# Minibinder variants against a gamma-butyrobetaine hydroxylase-like domain

The target is a gamma-butyrobetaine hydroxylase-like N-terminal domain-containing protein from Acidithiobacillales, or possibly one domain of it. Its site comprises two stretches of β-strand, their adjoining loops and a tryptophan from a helix.

Target sequence: MSDPRTQPLEIRPLMISRVMEVDWADGHTSRLTFEHLRVECPCAECKGHTPDQAQIVTGKEHVSVVEVVPVGHYAVQLHFSDGHNTGIFTWEYLRRLDAE

Starting minibinder, 94 residues: NPAYTSMRIFTFPFASDDDGGGILQVQVLFRYDADGNLVSRTVYFYDLDDNSAVVVNPDAIAGLTDDPEELRRVLRERIDAAGGPRNILKRFLQ

Folding the sequences together gives this model.
Amino acid sequence: MSDPRTQPLEIRPLMISRVMEVDWADGHTSRLTFEHLRVECPCAECKGHTPDQAQIVTGKEHVSVVEVVPVGHYAVQLHFSDGHNTGIFTWEYLRRLDAE
Amino acid sequence: NPAYTSMRIFTFPFASDDDGGGILQVQVLFRYDADGNLVSRTVYFYDLDDNSAVVVNPDAIAGLTDDPEELRRVLRERIDAAGGPRNILKRFLQ
């Protein structure tokens, strides 16, 4: 049996509030702002370039999640309205972002 | 407002003495236009036991809806009509 804390049931981008909601099988709903998702995108472009520059992402308060593309059974690739689409968000990572 | 996609994920466990047990995961993606109208659907079936996947033409699944309770019921009915989760995968792989 999979861990219900990281088994998503639904992913809902809420375009007015700029929040992505994720319902999990344990009954919890994560509310992750589009800005938070964009700033915390795990791709190498956002996280792994240089120590001095890798963690400075600004001007993303108006970004939206416009497409959710499945990656196997364990993750989604999120496409953002600023054209950024290289991040693969695992269910575990999405649940962990909620705690932060 | 830009167009957007939402996603629903369902799991259907199955057990079989001949085939072993497993889990069928169904992912249904709903794409909406900027006005909030549903413009397309995509359906993925994953057999989590062997990591196989099938992309399904949504027109092959009668009664698809974006209401989550009705969607679960429709998917259960289609799976049952095919003779179980393993059999519905076989139908879409043909």

All structures and outcomes here are computed predictions rather than measurements, and real binding may differ. Each trial alters the current lead, initially the starting design, and is compared with it.

## The binder's first strand and the loop beyond it

Trial 1, G21E, is predicted to strengthen binding greatly. The new glutamate, in a binder loop, only grazes target M1, but the binder's first strand slides two residues along the target. Binder M7 now pairs its backbone with target P13 instead of I11, and binder I9 with target I11 instead of L9. Binder T5 leaves target V68 to form a backbone hydrogen bond with M15 and rest against I16. Replacing the middle of three glycines may restrict the loop and favor this register, although the glutamate's own contact does not explain the gain. This variant becomes the current lead.

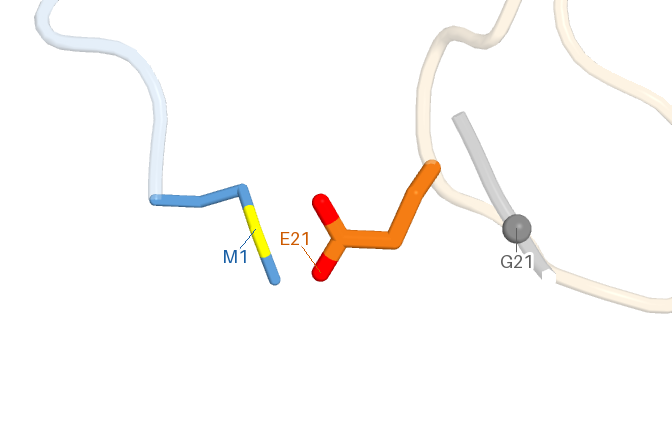
G21E near target M1, with the old binder laid onto the new pose, the old side chain in gray, the new one in orange and the target in blue. Dashes in these pictures mark polar contacts in a single prediction; the discussion ignores those that don't recur across predictions.

In trial 2, M7V/I9H/Y46L is predicted to weaken binding severely, and the variant cannot be placed reliably on the target. In the current lead, M7 lies against target P13 and V68, I9 against target I11, and Y46 hydrogen-bonds to the backbone of target G72. A shorter valine, a polar histidine and a leucine with no hydroxyl could each undermine these contacts.

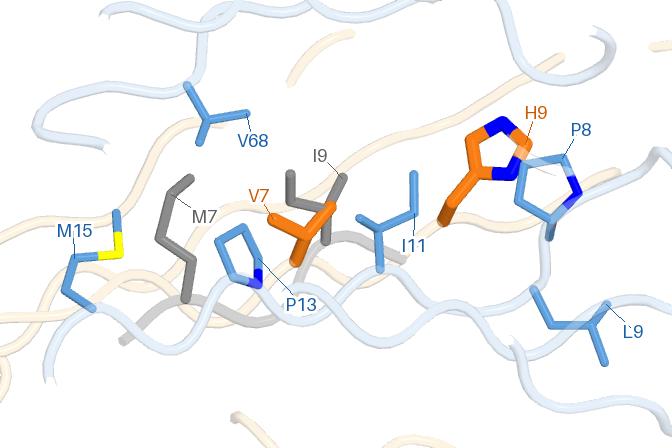
M7V and I9H, laid onto the earlier pose, with target residues including I11, P13 and V68.

T5W/I9M/Y46Q, in trial 3, is also predicted to weaken binding greatly, leaving no dependable pose. Tryptophan may be too bulky where binder T5 meets target M15 and I16. The other substitutions remove a strand-favoring isoleucine and the aromatic ring beside target G72 and H73, so the cause is unresolved.

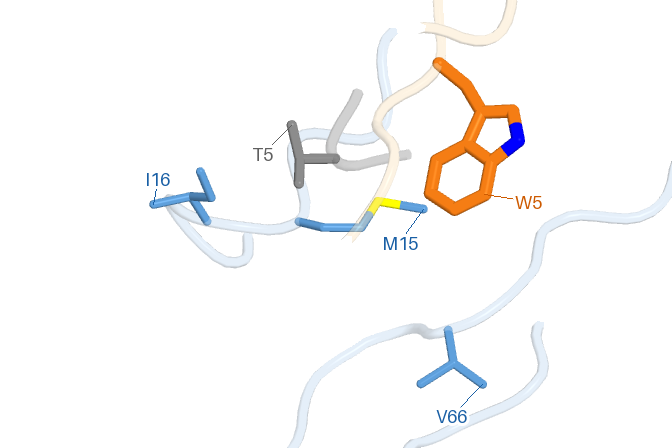
T5W, laid onto the earlier pose, beside target M15, I16 and V66.

## The sheet facing target P70 to H73

Trial 4 introduces Q25F/A34S/L48F, which is predicted to weaken binding sharply. Binder Q25 and L48 both touch target H73 in the current lead, while A34 has no consistent contact. Two phenyl rings may crowd that histidine, but the variant's placement is too uncertain to show this.

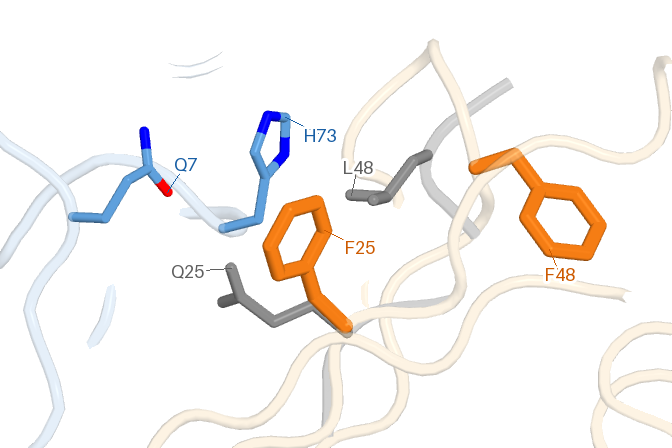
Q25F and L48F, laid onto the earlier pose, with target Q7 and H73.

For E21G/Q27Y/L29Y in trial 5, the prediction is much weaker binding, again without a reliable pose. Large tyrosines replace binder Q27, which hydrogen-bonds to the backbone of target G72, and binder L29, which rests on target P70. E21G also reverses trial 1, so the loss cannot be assigned to the tyrosines.

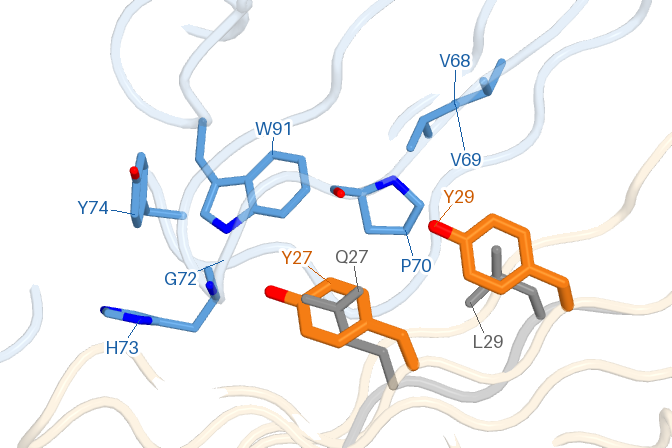
Q27Y and L29Y, laid onto the earlier pose, with target residues including P70, G72, H73 and W91.

I9L alone, in trial 6, is predicted to weaken binding. The leucine keeps the backbone pairing and packing with target I11 and also reaches P70. Further along, binder M7 gains target E67, but binder Y4 and T5 lose their packing against target M15 and I16. The β-branched isoleucine may hold the strand in a shape that better seats this end.

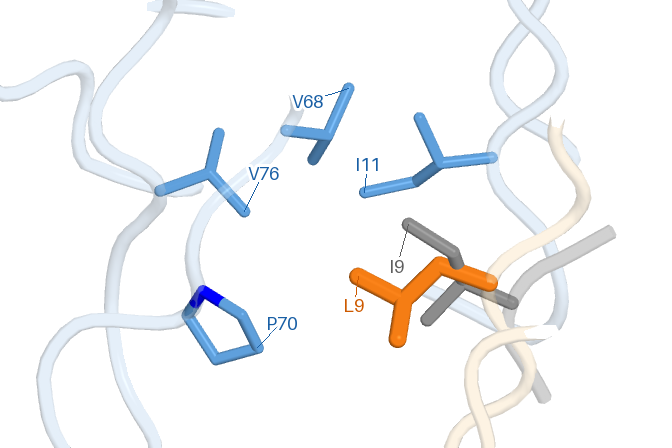
I9L among target I11, V68, P70 and V76.

Trial 7 tests Q25F by itself, and it is predicted to weaken binding greatly. Phenylalanine still touches target H73, but nearby binder Q27 loses its hydrogen bond to the backbone of target G72. A slender, polar amide probably suits this target loop better than a rigid nonpolar ring. This substitution could account for much of the loss in trial 4.

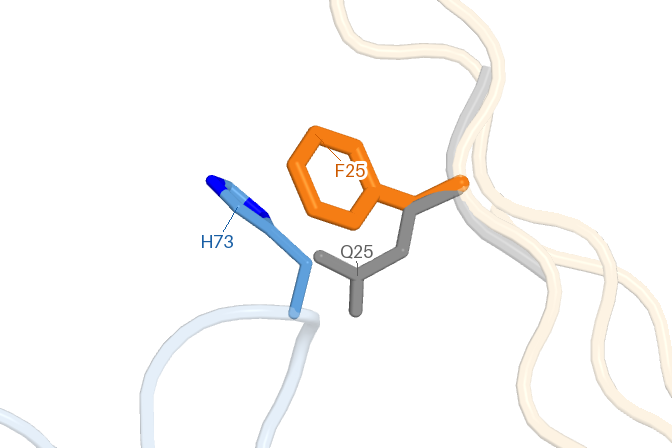
Q25F beside target H73.

Trial 8, T11I/Q27F/L48N, is predicted to leave binding about unchanged. The isoleucine trades a hydrogen bond to the backbone of target P8 for packing against target P8 and I11. The phenylalanine similarly trades its bond to target G72 for contact with P70 and W91, while the asparagine stays against target H73. Elsewhere, binder Y4 gains a hydrogen bond to target V66 and binder Y46 loses its bond to target G72. Gains and losses may cancel, and the substitutions are not kept.

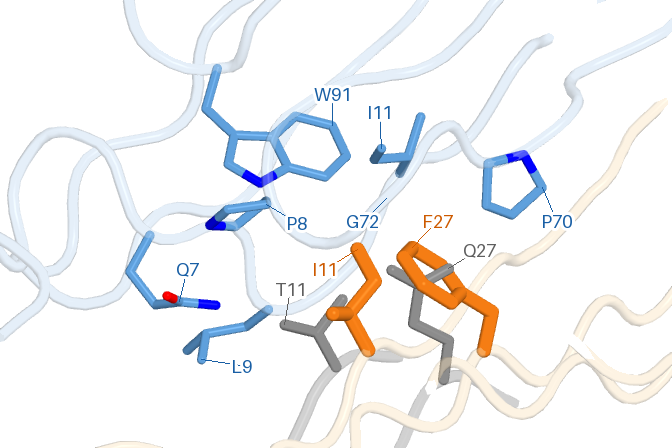
T11I and Q27F with target residues including P8, I11, P70, G72 and W91.

## The patch around target P8, E10 and W91

In trial 9, T11L/E21K/N51D is predicted to strengthen binding. The leucine keeps the backbone pairing with target L9 and, in place of threonine's hydrogen bond, nestles against target P8, I11 and W91. Binder K21 has no persistent contact, and D51, like the asparagine before it, only brushes target H73. Covering the hydrophobic patch is the likeliest explanation, though no variant isolates it. All three substitutions pass into the current lead.

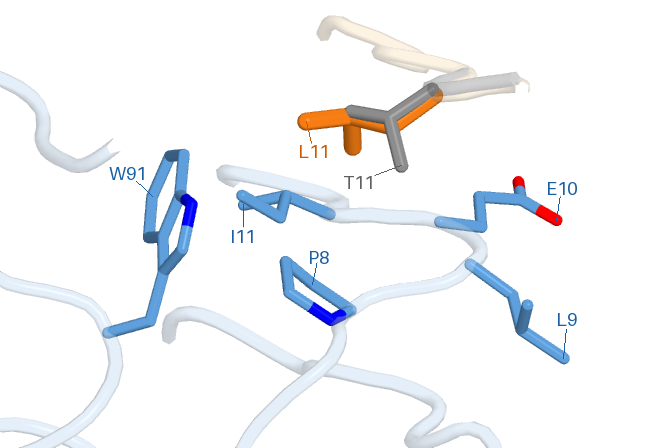
T11L with target P8, L9, E10, I11 and W91.

Predicted binding stays about the same with F10L in trial 10. Leucine lies against target E10 as phenylalanine does, although binder S6 loses contact with target L14. An aromatic ring seems unnecessary here, but the current lead keeps F10.

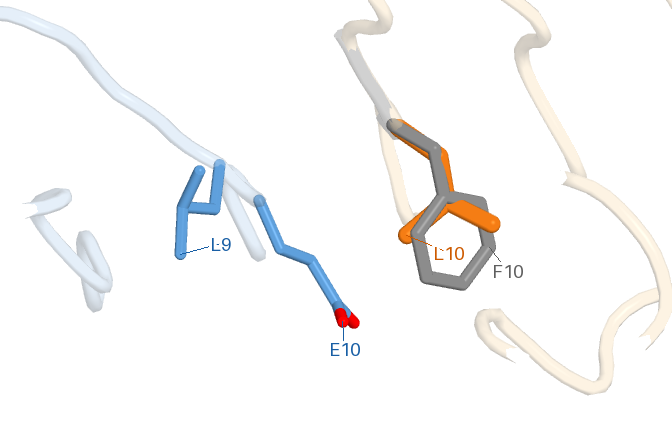
F10L beside target L9 and E10.

Trial 11 combines F10L/L11R/Y46R and is predicted to weaken binding greatly. Binder R11 leaves the hydrophobic patch for target Q7, the pose moves, and the backbone pairings with target L9 and M15 disappear. Binder R46 preserves tyrosine's contacts with target G72 and H73. Since F10L alone changes little, the charged side chain at binder position 11 is the main suspect, though Y46R may contribute.

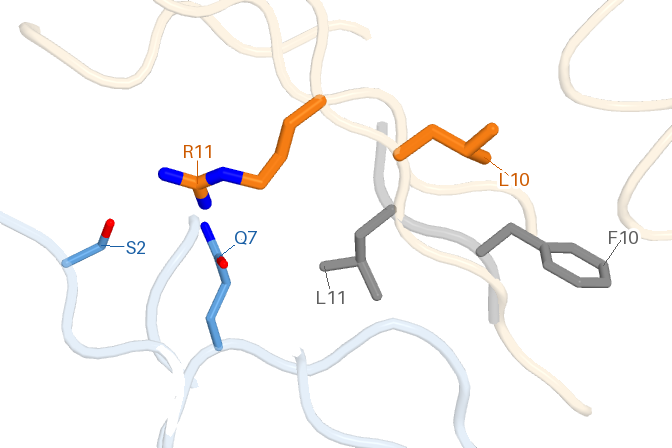
L11R and F10L near target S2 and Q7, with the old binder laid onto the new pose.

R8M, the single substitution of trial 12, is predicted to weaken binding severely, and no trustworthy pose emerges. Binder R8 forms a salt bridge with target E10 in the current lead. Methionine is also long and flexible but uncharged, which suggests that the charge pair helps anchor the strand.

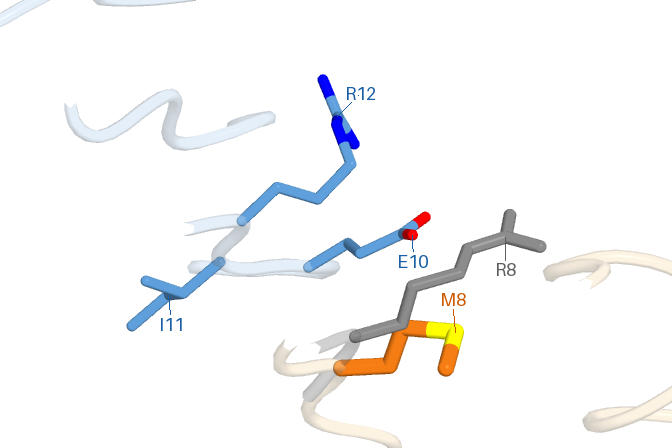
R8M with target E10, I11 and R12.

## Along the paired strands toward target L14 and M15

Much weaker binding is predicted for T5S/F10R/Y46M in trial 13. Serine retains threonine's contacts with target M15 and I16, and the arginine adds a salt bridge to target E10. The methionine still touches target G72 and H73 but lacks tyrosine's hydrogen bond, and binder Q25 loses its bond to the backbone of target H73. These losses at the target loop may outweigh the added charge pair, although the substitutions are not tested separately.

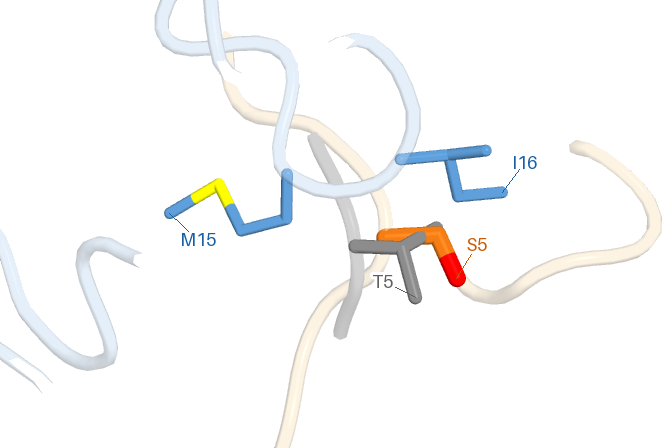
T5S beside target M15 and I16.

Trial 14, S6D, is predicted to weaken binding greatly. The serine lies against target L14, whereas the aspartate meets target R12 in a displaced pose. Binder T5 and M7 lose their backbone pairings with target M15 and P13. Aspartate is a poor strand former and a poor partner for leucine, and attraction to the arginine may help pull the strand out of register.

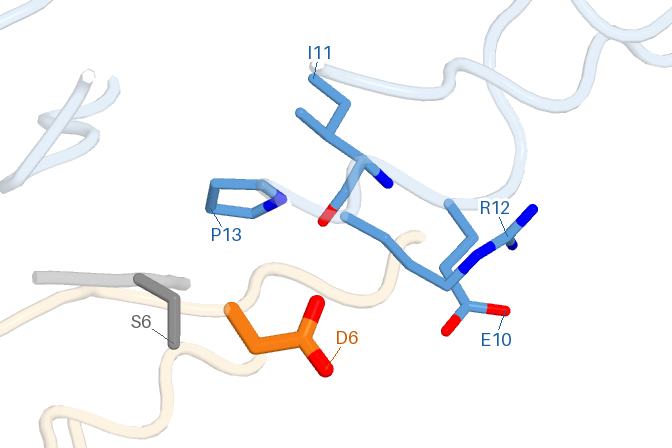
S6D with target E10, I11, R12 and P13, with the old binder laid onto the new pose.

With T5M/I9H/Y46H, trial 15 is predicted to weaken binding sharply, and the binder's position becomes uncertain. The substitutions alter the side chains that meet target I16, I11 and the G72 to H73 loop, respectively. As in trial 2, histidine may be too polar for target I11, but neither trial isolates that effect.

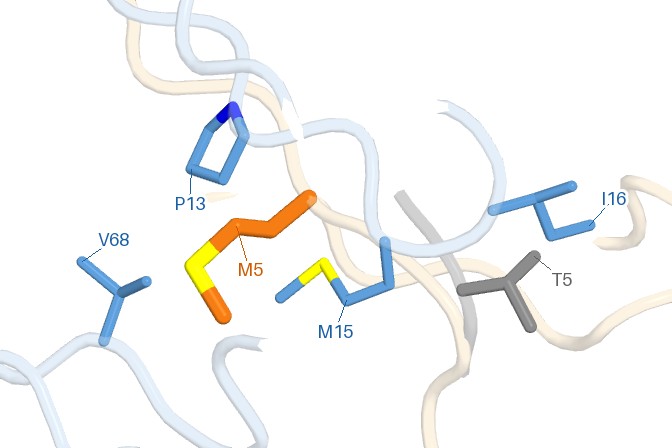
T5M, laid onto the earlier pose, with target P13, M15, I16 and V68.

In trial 16, S6F/F10D/L11Y is predicted to weaken binding greatly. In a shifted pose, binder F6 only skims target E10 to P13, and binder D10 loses contact with target E10, possibly through charge repulsion. Binder Y11 contacts target P8 and L9 but no longer I11 or W91. A salt bridge forms between binder R31 and target E67, but it apparently cannot offset these changes and the lost backbone pairings with target L9, P13 and M15.

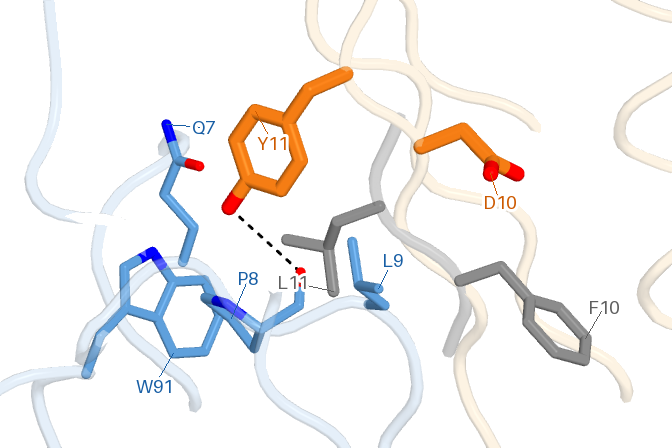
L11Y and F10D with target Q7, P8, L9 and W91, with the old binder laid onto the new pose.

## The interface as a whole

The best design in the series is that of trial 9, which differs from the start by T11L/G21K/N51D. It is predicted to bind much more strongly than the starting design, and its interface is modelled with confidence.

Final sequence: NPAYTSMRIFLFPFASDDDGKGILQVQVLFRYDADGNLVSRTVYFYDLDDDSAVVVNPDAIAGLTDDPEELRRVLRERIDAAGGPRNILKRFLQ

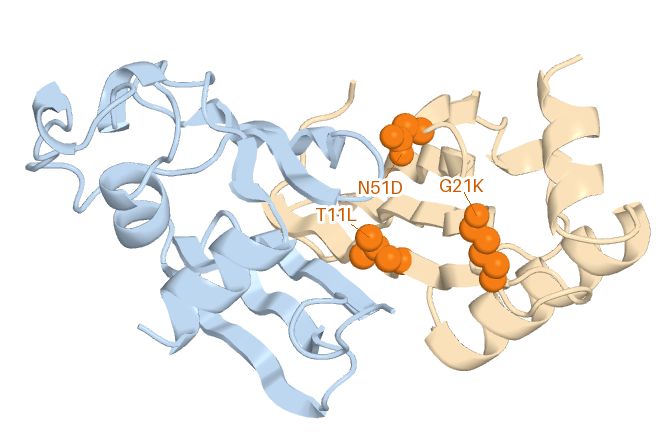
The whole final complex, with the target in pale blue, the binder in pale orange and the side chains that differ from the start as orange spheres.

The predictions favor a binder strand whose residues 5, 7, 9 and 11 pair with the backbone of target M15, P13, I11 and L9. Along that strand, single substitutions support a small neutral serine over aspartate at position 6, a positive charge at 8 opposite target E10, and isoleucine over leucine at 9. Combined substitutions point less firmly to keeping T5 and M7, and to leucine rather than arginine or tyrosine at position 11, against target P8, I11 and W91. Binder position 10 accepts phenylalanine or leucine, and loop position 21 appears to tolerate either charge but fares poorly as glycine.

On the neighboring strands, the favored design covers target P70 with L29 and Y44, and offers hydrogen bonds from Q25, Q27 and Y46 to the backbone of target G72 and H73. Phenylalanine is tolerated at binder position 27 in one combination, but is best avoided at 25. Every variant replacing Y46 fares much worse, though always alongside other substitutions. Overall, the predictions favor added hydrophobic contact where it leaves the strand register, the salt bridge to target E10 and the hydrogen bonds to the target loop intact.